# Editing an antibody Fv against a glutaredoxin domain

The target is a glutaredoxin domain-containing protein from unclassified Candidatus Peregrinibacteria, and the sequence used here may be one domain of it. The binder is an antibody Fv, made of the variable domains of a heavy chain (HC) and a light chain (LC).

Target sequence: MHTCLTMPTFDLYCFPHCVDCEMLKEELRRRKIPFSNHDVSSSAAELTSMKVLTEGIVHFPVLVVDKDTEHIRVAAGLEDAKWLL

Starting design: VH: DVQLQESGPSLVKPSQTLSLTCSVTGDSIDDNAWSWIRKFPGNRLEYMGYVYVEDLNFYNPSLKSRISITRDTSKNQYYLDLNSVTTEDTATYYCANHNNDYWGQGTLVTVSA VL: DIVLTQSPATLSVTPGNSVSLSCRASQSILEVLHWYQQKSHESPRLLIKYADELESGIPSRFRGRGRGTRFRLSINSVETEDFGMYFCQQGVDQSSTFGGGTKLEIK

Predicted complex (target, then binder):
């Protein structure tokens, strides 16, 4: 029963006006997948958190599935992120 | 194997609208964002904007009131319209995909009376 | 507005020697800085994305580095095919500003 009570969470790390980020957001909206948006251009803490998750890779968008769980999956870049959907 | 090719007039008079076409082969334009970039005499590059889906267009603020970028998915083409041109709009115009790793060959447009 | 200042404007080098080109941003652009090469009568060619990610098909003698406001493009052992213009571009705001370019020419 517990698996039916938990939905995947999606956390997107991006900055405003990034073309690849806008393309990924549109795909998420088209599939009706809710997500949390993290603006790394306005928060050094968000950028640092992203770099920890990507092991230092800076390539946008970064999509994180099930953040803060043992089932975490991280993709950096549009094509890898689309693969997680 | 994506290929882009610009077409349109090479000479436009001041105050007219500059209209260019980019023809894309090897990929569908539906699935990506597509951009226009221009190079002025003296080697200065300017990013003009992109078109994606109808609601997700972007135009460089310096051109915002004058520029329109549109697409026709049935022809696999996208377009640049730049209104009210002056001699300062003389440049080589390039079409390119959203991540700028495929470019057209460029087309020189001269704005002159 | 974000201004990118490339220096030097012209860089003369003998083939076989190494060079480093500078791009400085007027404010932080994170690591969202891209490098392009443009040879005479050709379209720009993307070399590096996100400061240090070499594009497929670009020779490994090209290397980018930097973050924040200071970025460099290095070319180890310049070859004759490398001469031309080099541009940096920021991707963090709507204007997607290019730098003014560095001309790499034979000494």
């Amino acid at each position: 029963m517990h698996t039916c009570l938990t939905m995947p969470t999606f956390d997107l790390y991006c900055f405003p006006h990034c073309v690849d980020c806008e393309m990924l957001k549109e795909e998420l909206r088209r599939r009706k997948i809710p997500f949390s948006n993290h603006d790394v251009s306005s928060s050094a803490a968000e950028l640092t958190s992203m770099k920890v998750l990507t092991e230092g890779i800076v390539h946008f968008p970064v999509l994180v599935v099930d953040k803060d769980t043992e089932h975490i999956r991280v993709a950096a870049g549009l094509e890898d992120a689309k693969w997680l959907l | 194997d994506v290929q882009l090719q610009e077409s349109g007039p090479s000479l436009v008079k001041p105050s007219q609208t500059l209209s260019l076409t980019c023809s894309v082969t090897g990929d569908s334009i539906d699935d990506n964002a597509w951009s226009w970039i221009r190079k002025f005499p003296g080697n200065r590059l300017e990013y003009m904007g992109y078109v994606y889906v109808e609601d997700l267009n972007f135009y460089n603020p310096s051109l915002k009131s004058r520029i329109s970028i549109t697409r026709d998915t049935s022809k696999n083409q996208y377009y640049l319209d730049l209104n009210s041109v002056t001699t300062e709009d003389t440049a080589t115009y390039y079409c390119a995909n959203h991540n700028n790793d495929y470019w057209g060959q460029g087309t020189l447009v001269t704005v002159s009376a | 507005d974000i201004v990118l200042t490339q220096s030097p404007a012209t860089l003369s080098v003998t083939p076989g020697n190494s060079v480093s080109l500078s791009c400085r941003a007027s404010q932080s652009i994170l690591e969202v800085l891209h490098w392009y090469q443009q040879k005479s009568h050709e379209s720009p060619r993307l070399l590096i994305k996100y400061a240090d990610e070499l594009e497929s098909g670009i020779p490994s003698r090209f290397r980018g580095r930097g973050r924040g406001t200071r970025f460099r493009l290095s070319i180890n052992s310049v070859e004759t095919e490398d001469f031309g213009m080099y541009f940096c571009q920021q991707g963090v705001d709507q204007s997607s500003t290019f730098g003014g370019g560095t001309k790499l020419e034979i000494k």

Residues are numbered sequentially along each chain, without an antibody numbering scheme. All the structures and binding effects described here are computed, and none has been measured.

In the starting design, the HC lies against a helical stretch of the target. HC Tyr50 rests on target Val19, and HC Tyr52 on target Met23 and Glu26. HC His98 sits against target Val19, Asp20 and Met23, with a hydrogen bond to Asp20.

The LC mostly covers the neighboring loops. LC Val32 meets target Phe15 and Phe60, LC Tyr50 lies against target His59 and Phe60, LC Glu53 hydrogen-bonds to target His59, and LC Gln94 touches target His17. LC Glu31 contacts target Val58 and forms a salt bridge with target Lys51, which also has the positively charged LC framework residue Arg67 nearby. Each trial edits the best design so far and is compared with it.

Trial 1. The edit LC E53Q, in CDR-L2, is expected to help binding. The original glutamate lies against target His59 and hydrogen-bonds to it. Glutamine keeps both interactions and adds a hydrogen bond to the backbone of target Val58, while the nearby LC Tyr50 also comes into contact with Val58. The two side chains have nearly the same shape, but an amide can donate a hydrogen bond, whereas a charged carboxylate can only accept. That ability probably suits the exposed backbone of this loop. The edit is carried forward.

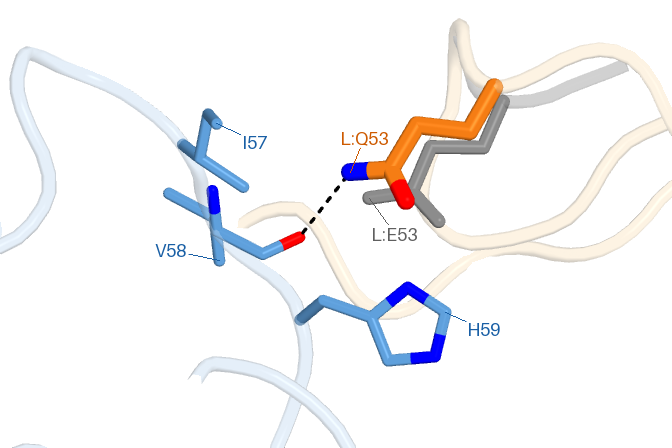
LC E53Q is shown beside target Ile57, Val58 and His59, with the old side chain in gray, the new one in orange and the target residues in blue. The close-ups each come from a single predicted structure, whose polar contacts are dashed; the text follows the consensus of the predictions, so the two can differ.

Trial 2. LC Q94N, in CDR-L3, leaves predicted binding about the same. In the best design so far, the glutamine both touches target His17 and hydrogen-bonds to it. Asparagine carries the same amide on a side chain one carbon shorter, and it keeps the contact but loses the bond. This suggests that the bond adds little, as can happen when water is available as an alternative partner. LC Gln94 stays.

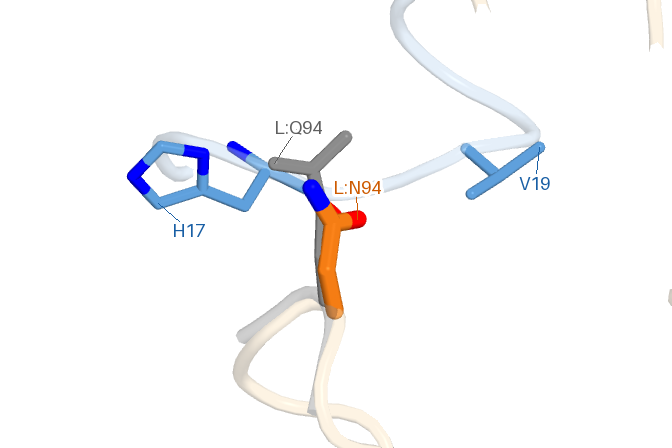
LC Q94N is shown with target His17 and Val19.

Trial 3. Together, HC A33L in CDR-H1 and HC Y52N in CDR-H2 are strongly disfavored by the calculation. Beforehand, the alanine just grazes target Val19 and Met23, and the tyrosine lies across target Met23 and Glu26. Afterward, the binder cannot be placed on the target with confidence, so there are no reliable new contacts to read. Leucine may crowd the helix, and asparagine may lack the broad surface that an aromatic ring offers a methionine. The trial cannot separate these possibilities, and both edits are dropped.

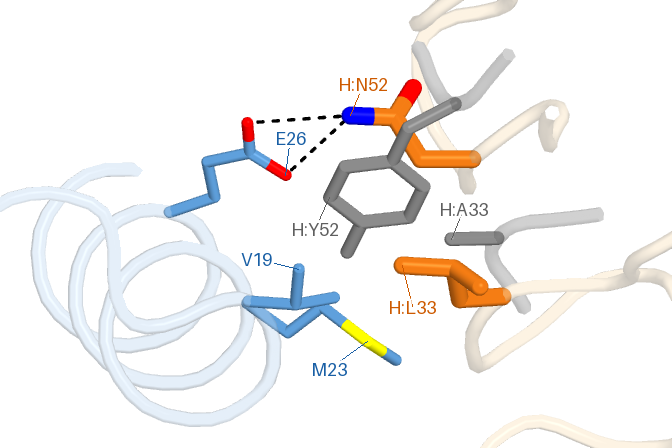
HC A33L and HC Y52N are shown with target Val19, Met23 and Glu26.

Trial 4. With LC G91I, in CDR-L3, the calculation shows no real preference. Glycine hardly reaches target Phe15, while isoleucine settles against its ring. A branched hydrocarbon is a reasonable partner for phenylalanine, yet the added contact brings no predicted gain. One possibility is that losing glycine's backbone freedom offsets the benefit. LC Gly91 is retained.

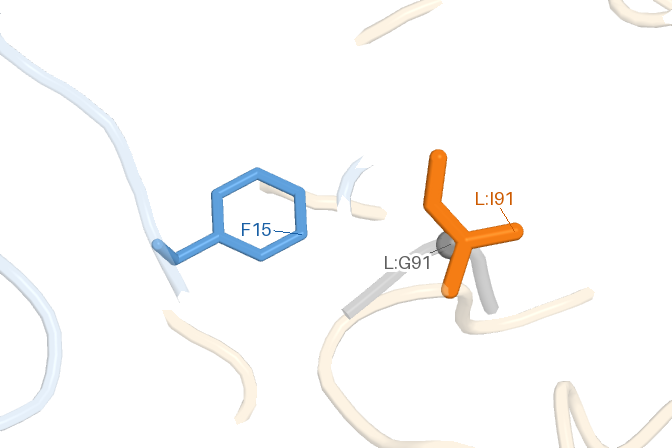
LC G91I is shown next to target Phe15.

Trial 5. HC Y50I, in CDR-H2, is expected neither to help nor to hurt. The tyrosine rests on target Val19, but the isoleucine meets target Phe15 instead, and the binder adopts a different pose. Each arrangement gives this position a nonpolar partner. Because the binder has moved, the tie compares two ways of docking and does not show that isoleucine can fill the tyrosine's place on Val19. The best design so far keeps HC Tyr50.

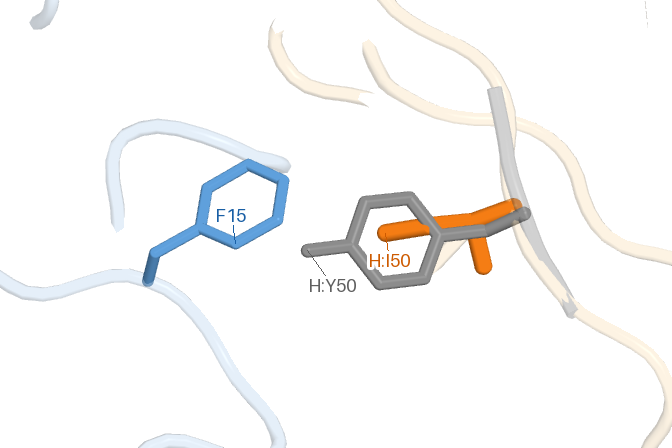
HC Y50I is shown near target Phe15, with the old binder laid onto the new pose.

Trial 6. The calculation disfavors HC Y52F. The tyrosine contacts target Met23 and Glu26, whereas the phenylalanine ends up against target Phe15, Val40 and Ser41 in a different pose. Only a hydroxyl group has been removed, and it makes no identified hydrogen bond to the target, so the contacts do not fully explain the move. A ring with a polar tip may better suit a spot shared by a nonpolar methionine and a charged glutamate. The edit is discarded.

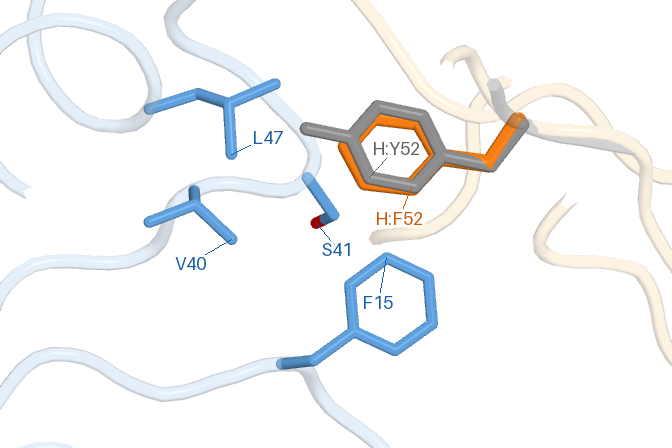
HC Y52F is shown with target Phe15, Val40, Ser41 and Leu47, with the old binder laid onto the new pose.

Trial 7. HC A33F is expected to hurt binding badly. Alanine makes only glancing contact with target Val19 and Met23, and with phenylalanine in its place no dependable model of the complex emerges. The likely reason is a lack of room, either against the target helix or among the binder's own loops. Crowding would also fit the leucine in trial 3, although that edit came with another. A light contact does not always mean there is a cavity to fill, and HC Ala33 stays.

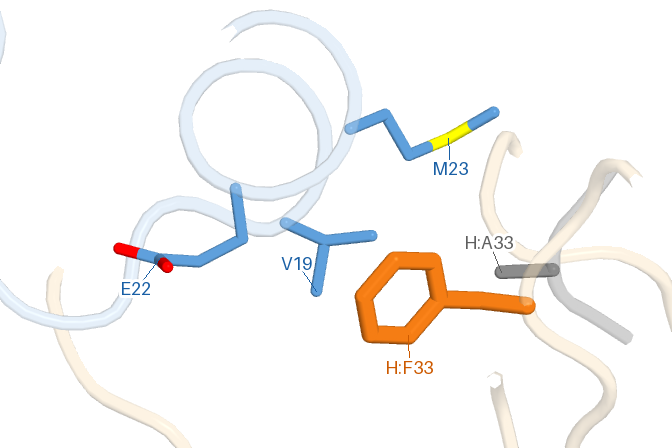
HC A33F is shown with target Val19, Glu22 and Met23.

Trial 8. The pair HC D30T, in CDR-H1, and LC V92F, in CDR-L3, is favored by the calculation. HC position 30 has no stable contact with the target as either aspartate or threonine. At LC position 92, valine only brushes target Phe15 and Pro16, while the larger phenylalanine lies against target Phe15 and Ser41. Elsewhere, HC Leu56 loses a contact with target Glu26. The new pairing of aromatic rings is a plausible source of the gain, but neither edit is tested alone, and removing the HC charge could also matter. Both edits are carried forward.

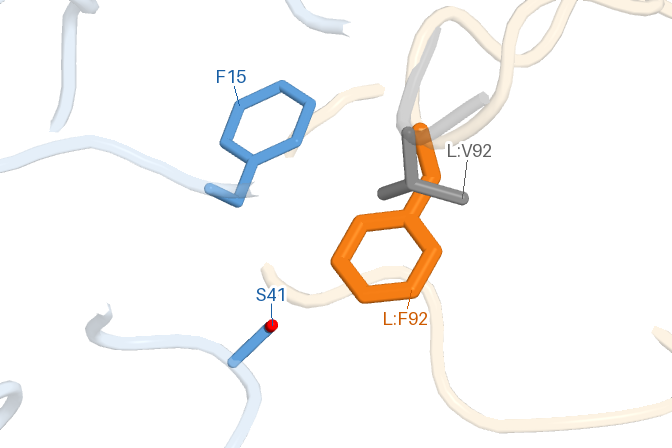
LC V92F is shown with target Phe15 and Ser41.

Trial 9. Combining HC Y52F with HC H98D, in CDR-H3, is expected to hurt a great deal. Before the edits, HC Tyr52 contacts target Met23, and HC His98 contacts target Val19 and Met23 while hydrogen-bonding to Asp20. Afterward the pose is different, with the phenylalanine against target Val40, Ser41 and Ala44 and the aspartate against target Ser42. An aspartate in the histidine's original place would face the like charge of Asp20 and cover the nonpolar residues poorly. That may contribute, but Y52F alone is already disfavored in trial 6, so the loss cannot be assigned to H98D. Neither edit is kept.

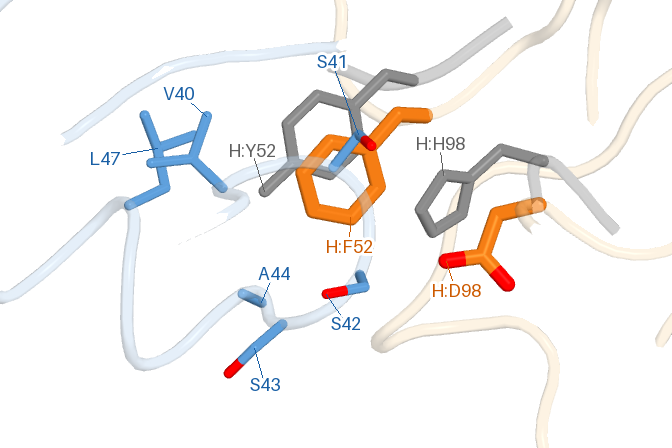
HC Y52F and HC H98D are shown with target Val40, Ser41, Ser42, Ser43, Ala44 and Leu47, with the old binder laid onto the new pose.

Trial 10. HC N100L, in CDR-H3, makes little difference to predicted binding. Neither the asparagine nor the leucine holds a contact with the target, so the added nonpolar surface finds no partner there. Two small changes appear elsewhere: LC Leu30 gains a contact with target Ser41, and LC Gln53 no longer lies as snugly against target His59. These bring no net advantage, and HC Asn100 remains.

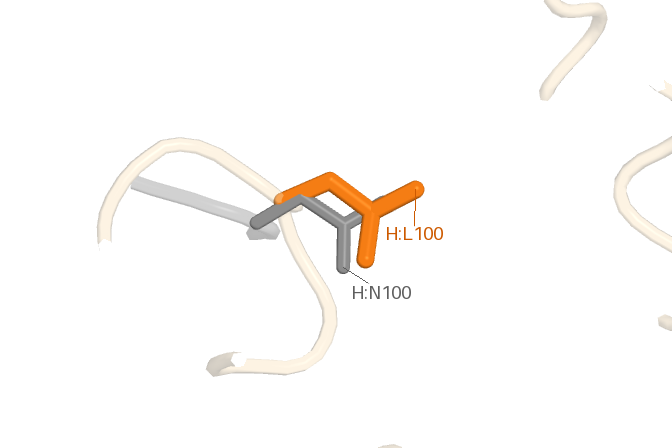
HC N100L is shown, with no target residue close enough to be drawn.

Trial 11. The calculation favors LC S95P, in CDR-L3. Neither serine nor proline makes lasting contact with the target, and the one contact gained is on the other chain, where HC Leu56 returns to target Glu26. The local contacts therefore do not explain the result. Proline restricts the backbone and is common at this position in kappa light chains, so it may steady the loop that presents LC Phe92 and Gln94. The edit joins the best design so far.

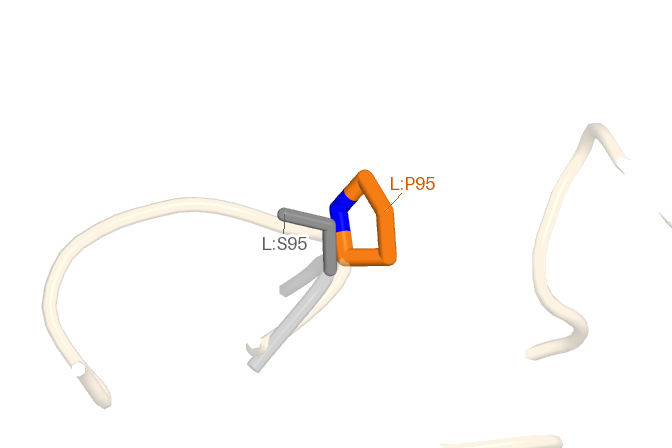
LC S95P is shown, with no target residue near enough to appear.

Trial 12. For HC D31N, in CDR-H1, the expected effect is neutral. The aspartate makes faint contact with target Met23 and Lys82, and the asparagine keeps only the faint contact with Met23. Removing a negative charge near a lysine could cost some attraction, but this pair seems too loosely associated for it to matter. HC Asp31 is left in place.

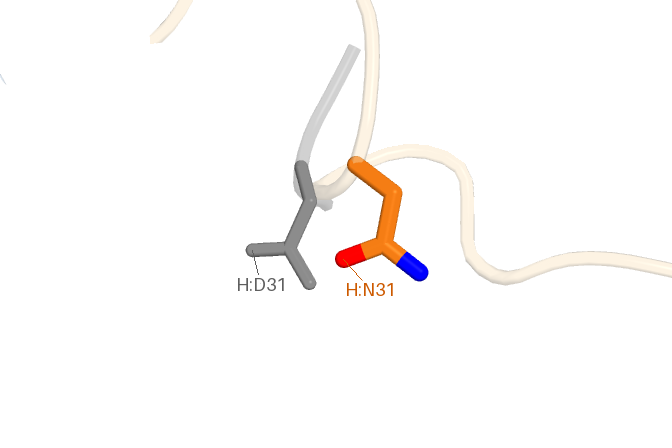
HC D31N is shown, with no target residue within drawing range.

Trial 13. LC F92Y is neither favored nor disfavored by the calculation. Tyrosine lies against target Phe15 and Ser41 just as phenylalanine does, and its hydroxyl adds no hydrogen bond to the target. The shared ring appears to supply the contact, with enough room at its tip for a polar group. The same hydroxyl that matters at HC position 52 makes little difference here. LC Phe92 stays.

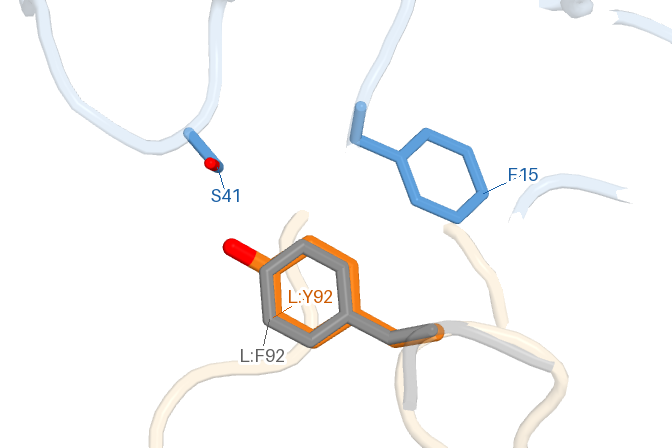
LC F92Y is shown with target Phe15 and Ser41.

Trial 14. LC Y50D, in CDR-L2, is strongly disfavored by the calculation. The tyrosine spans target Val58, His59 and Phe60, while the short aspartate reaches only His59, to which it hydrogen-bonds. LC Lys49 also gains a contact with His59. However, LC Gln53 loses its hydrogen bonds to both His59 and the Val58 backbone, and HC Leu56 leaves target Glu26. It appears that one new polar interaction cannot replace a ring that covers the loop's nonpolar side chains and may help position the neighboring glutamine. The edit is rejected.

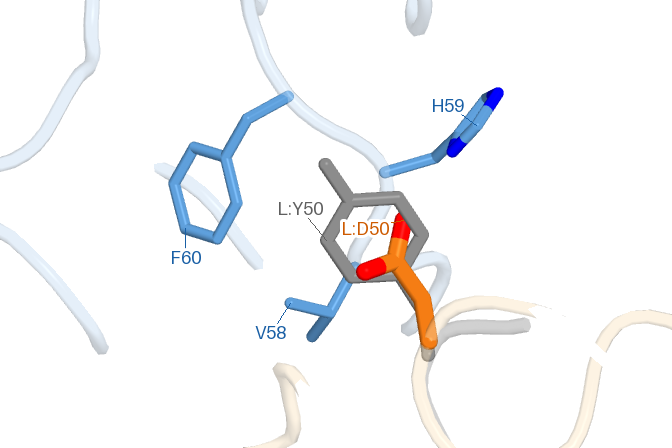
LC Y50D is shown with target Val58, His59 and Phe60.

Trial 15. LC Y50H is expected to hurt binding. Histidine keeps the tyrosine's contacts with target Val58 and His59, but exchanges the packing against Phe60 for a hydrogen bond to that residue's backbone. HC Leu56 again loses target Glu26. The predicted penalty is smaller than with aspartate, which fits the idea that a small polar ring preserves part of the coverage. Both replacements gain a hydrogen bond and give up the packing on Phe60, suggesting that broad contact matters more here. LC Tyr50 is retained.

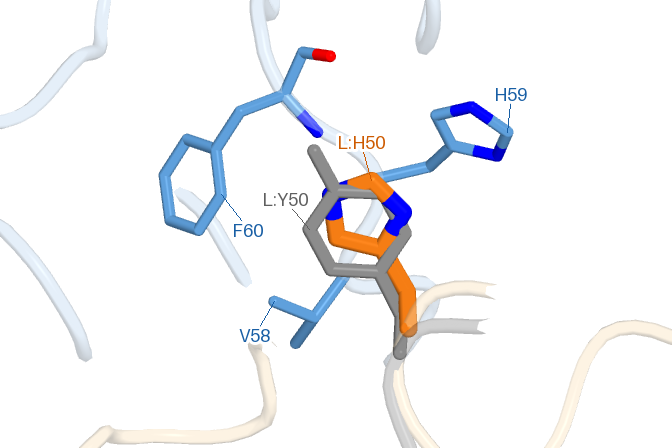
LC Y50H is shown with target Val58, His59 and Phe60.

The best design overall is the one from trial 11, which carries HC D30T, LC E53Q, LC V92F and LC S95P. It is strongly favored over the starting design by the calculation, and its interface is predicted with confidence.

Final design: VH: DVQLQESGPSLVKPSQTLSLTCSVTGDSITDNAWSWIRKFPGNRLEYMGYVYVEDLNFYNPSLKSRISITRDTSKNQYYLDLNSVTTEDTATYYCANHNNDYWGQGTLVTVSA VL: DIVLTQSPATLSVTPGNSVSLSCRASQSILEVLHWYQQKSHESPRLLIKYADQLESGIPSRFRGRGRGTRFRLSINSVETEDFGMYFCQQGFDQPSTFGGGTKLEIK

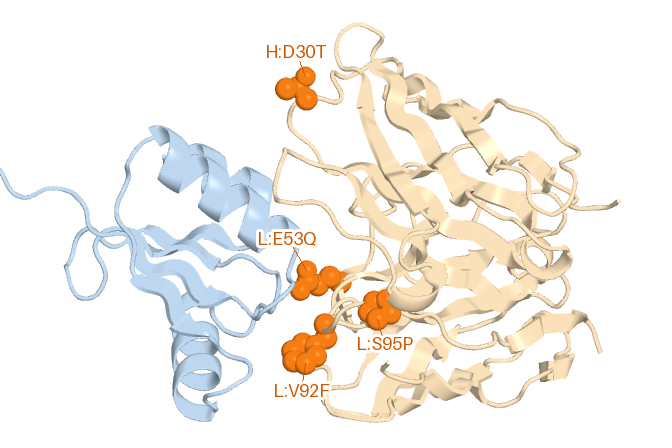
The whole final complex is shown with the target in pale blue, the binder in pale orange and the side chains that differ from the start as orange spheres.

On the target's Val58 to Phe60 loop, the predictions favor a large aromatic ring at LC position 50, where tyrosine spans all three residues, and a neutral amide at LC position 53 that bonds to both His59 and the Val58 backbone. Beside target Phe15 and Ser41, phenylalanine and tyrosine serve about equally at LC position 92, and proline is preferred farther along that loop at LC position 95. LC Val32 on target Phe15 and Phe60 and the salt bridge from LC Glu31 to target Lys51 persist in the final model, although no trial tests them.

Along the target helix, the predictions favor keeping tyrosine at HC position 52 against Met23, with a small alanine at HC position 33. HC Tyr50 and His98 cover target Val19, while HC Asn32 and Leu56 touch target Met23 and Glu26, respectively. The changes to avoid are added bulk at HC position 33, loss of the tyrosine hydroxyl at HC position 52, and smaller polar side chains at LC position 50. An acid at HC position 98, near target Asp20, is also suspect, though it is tested only in combination.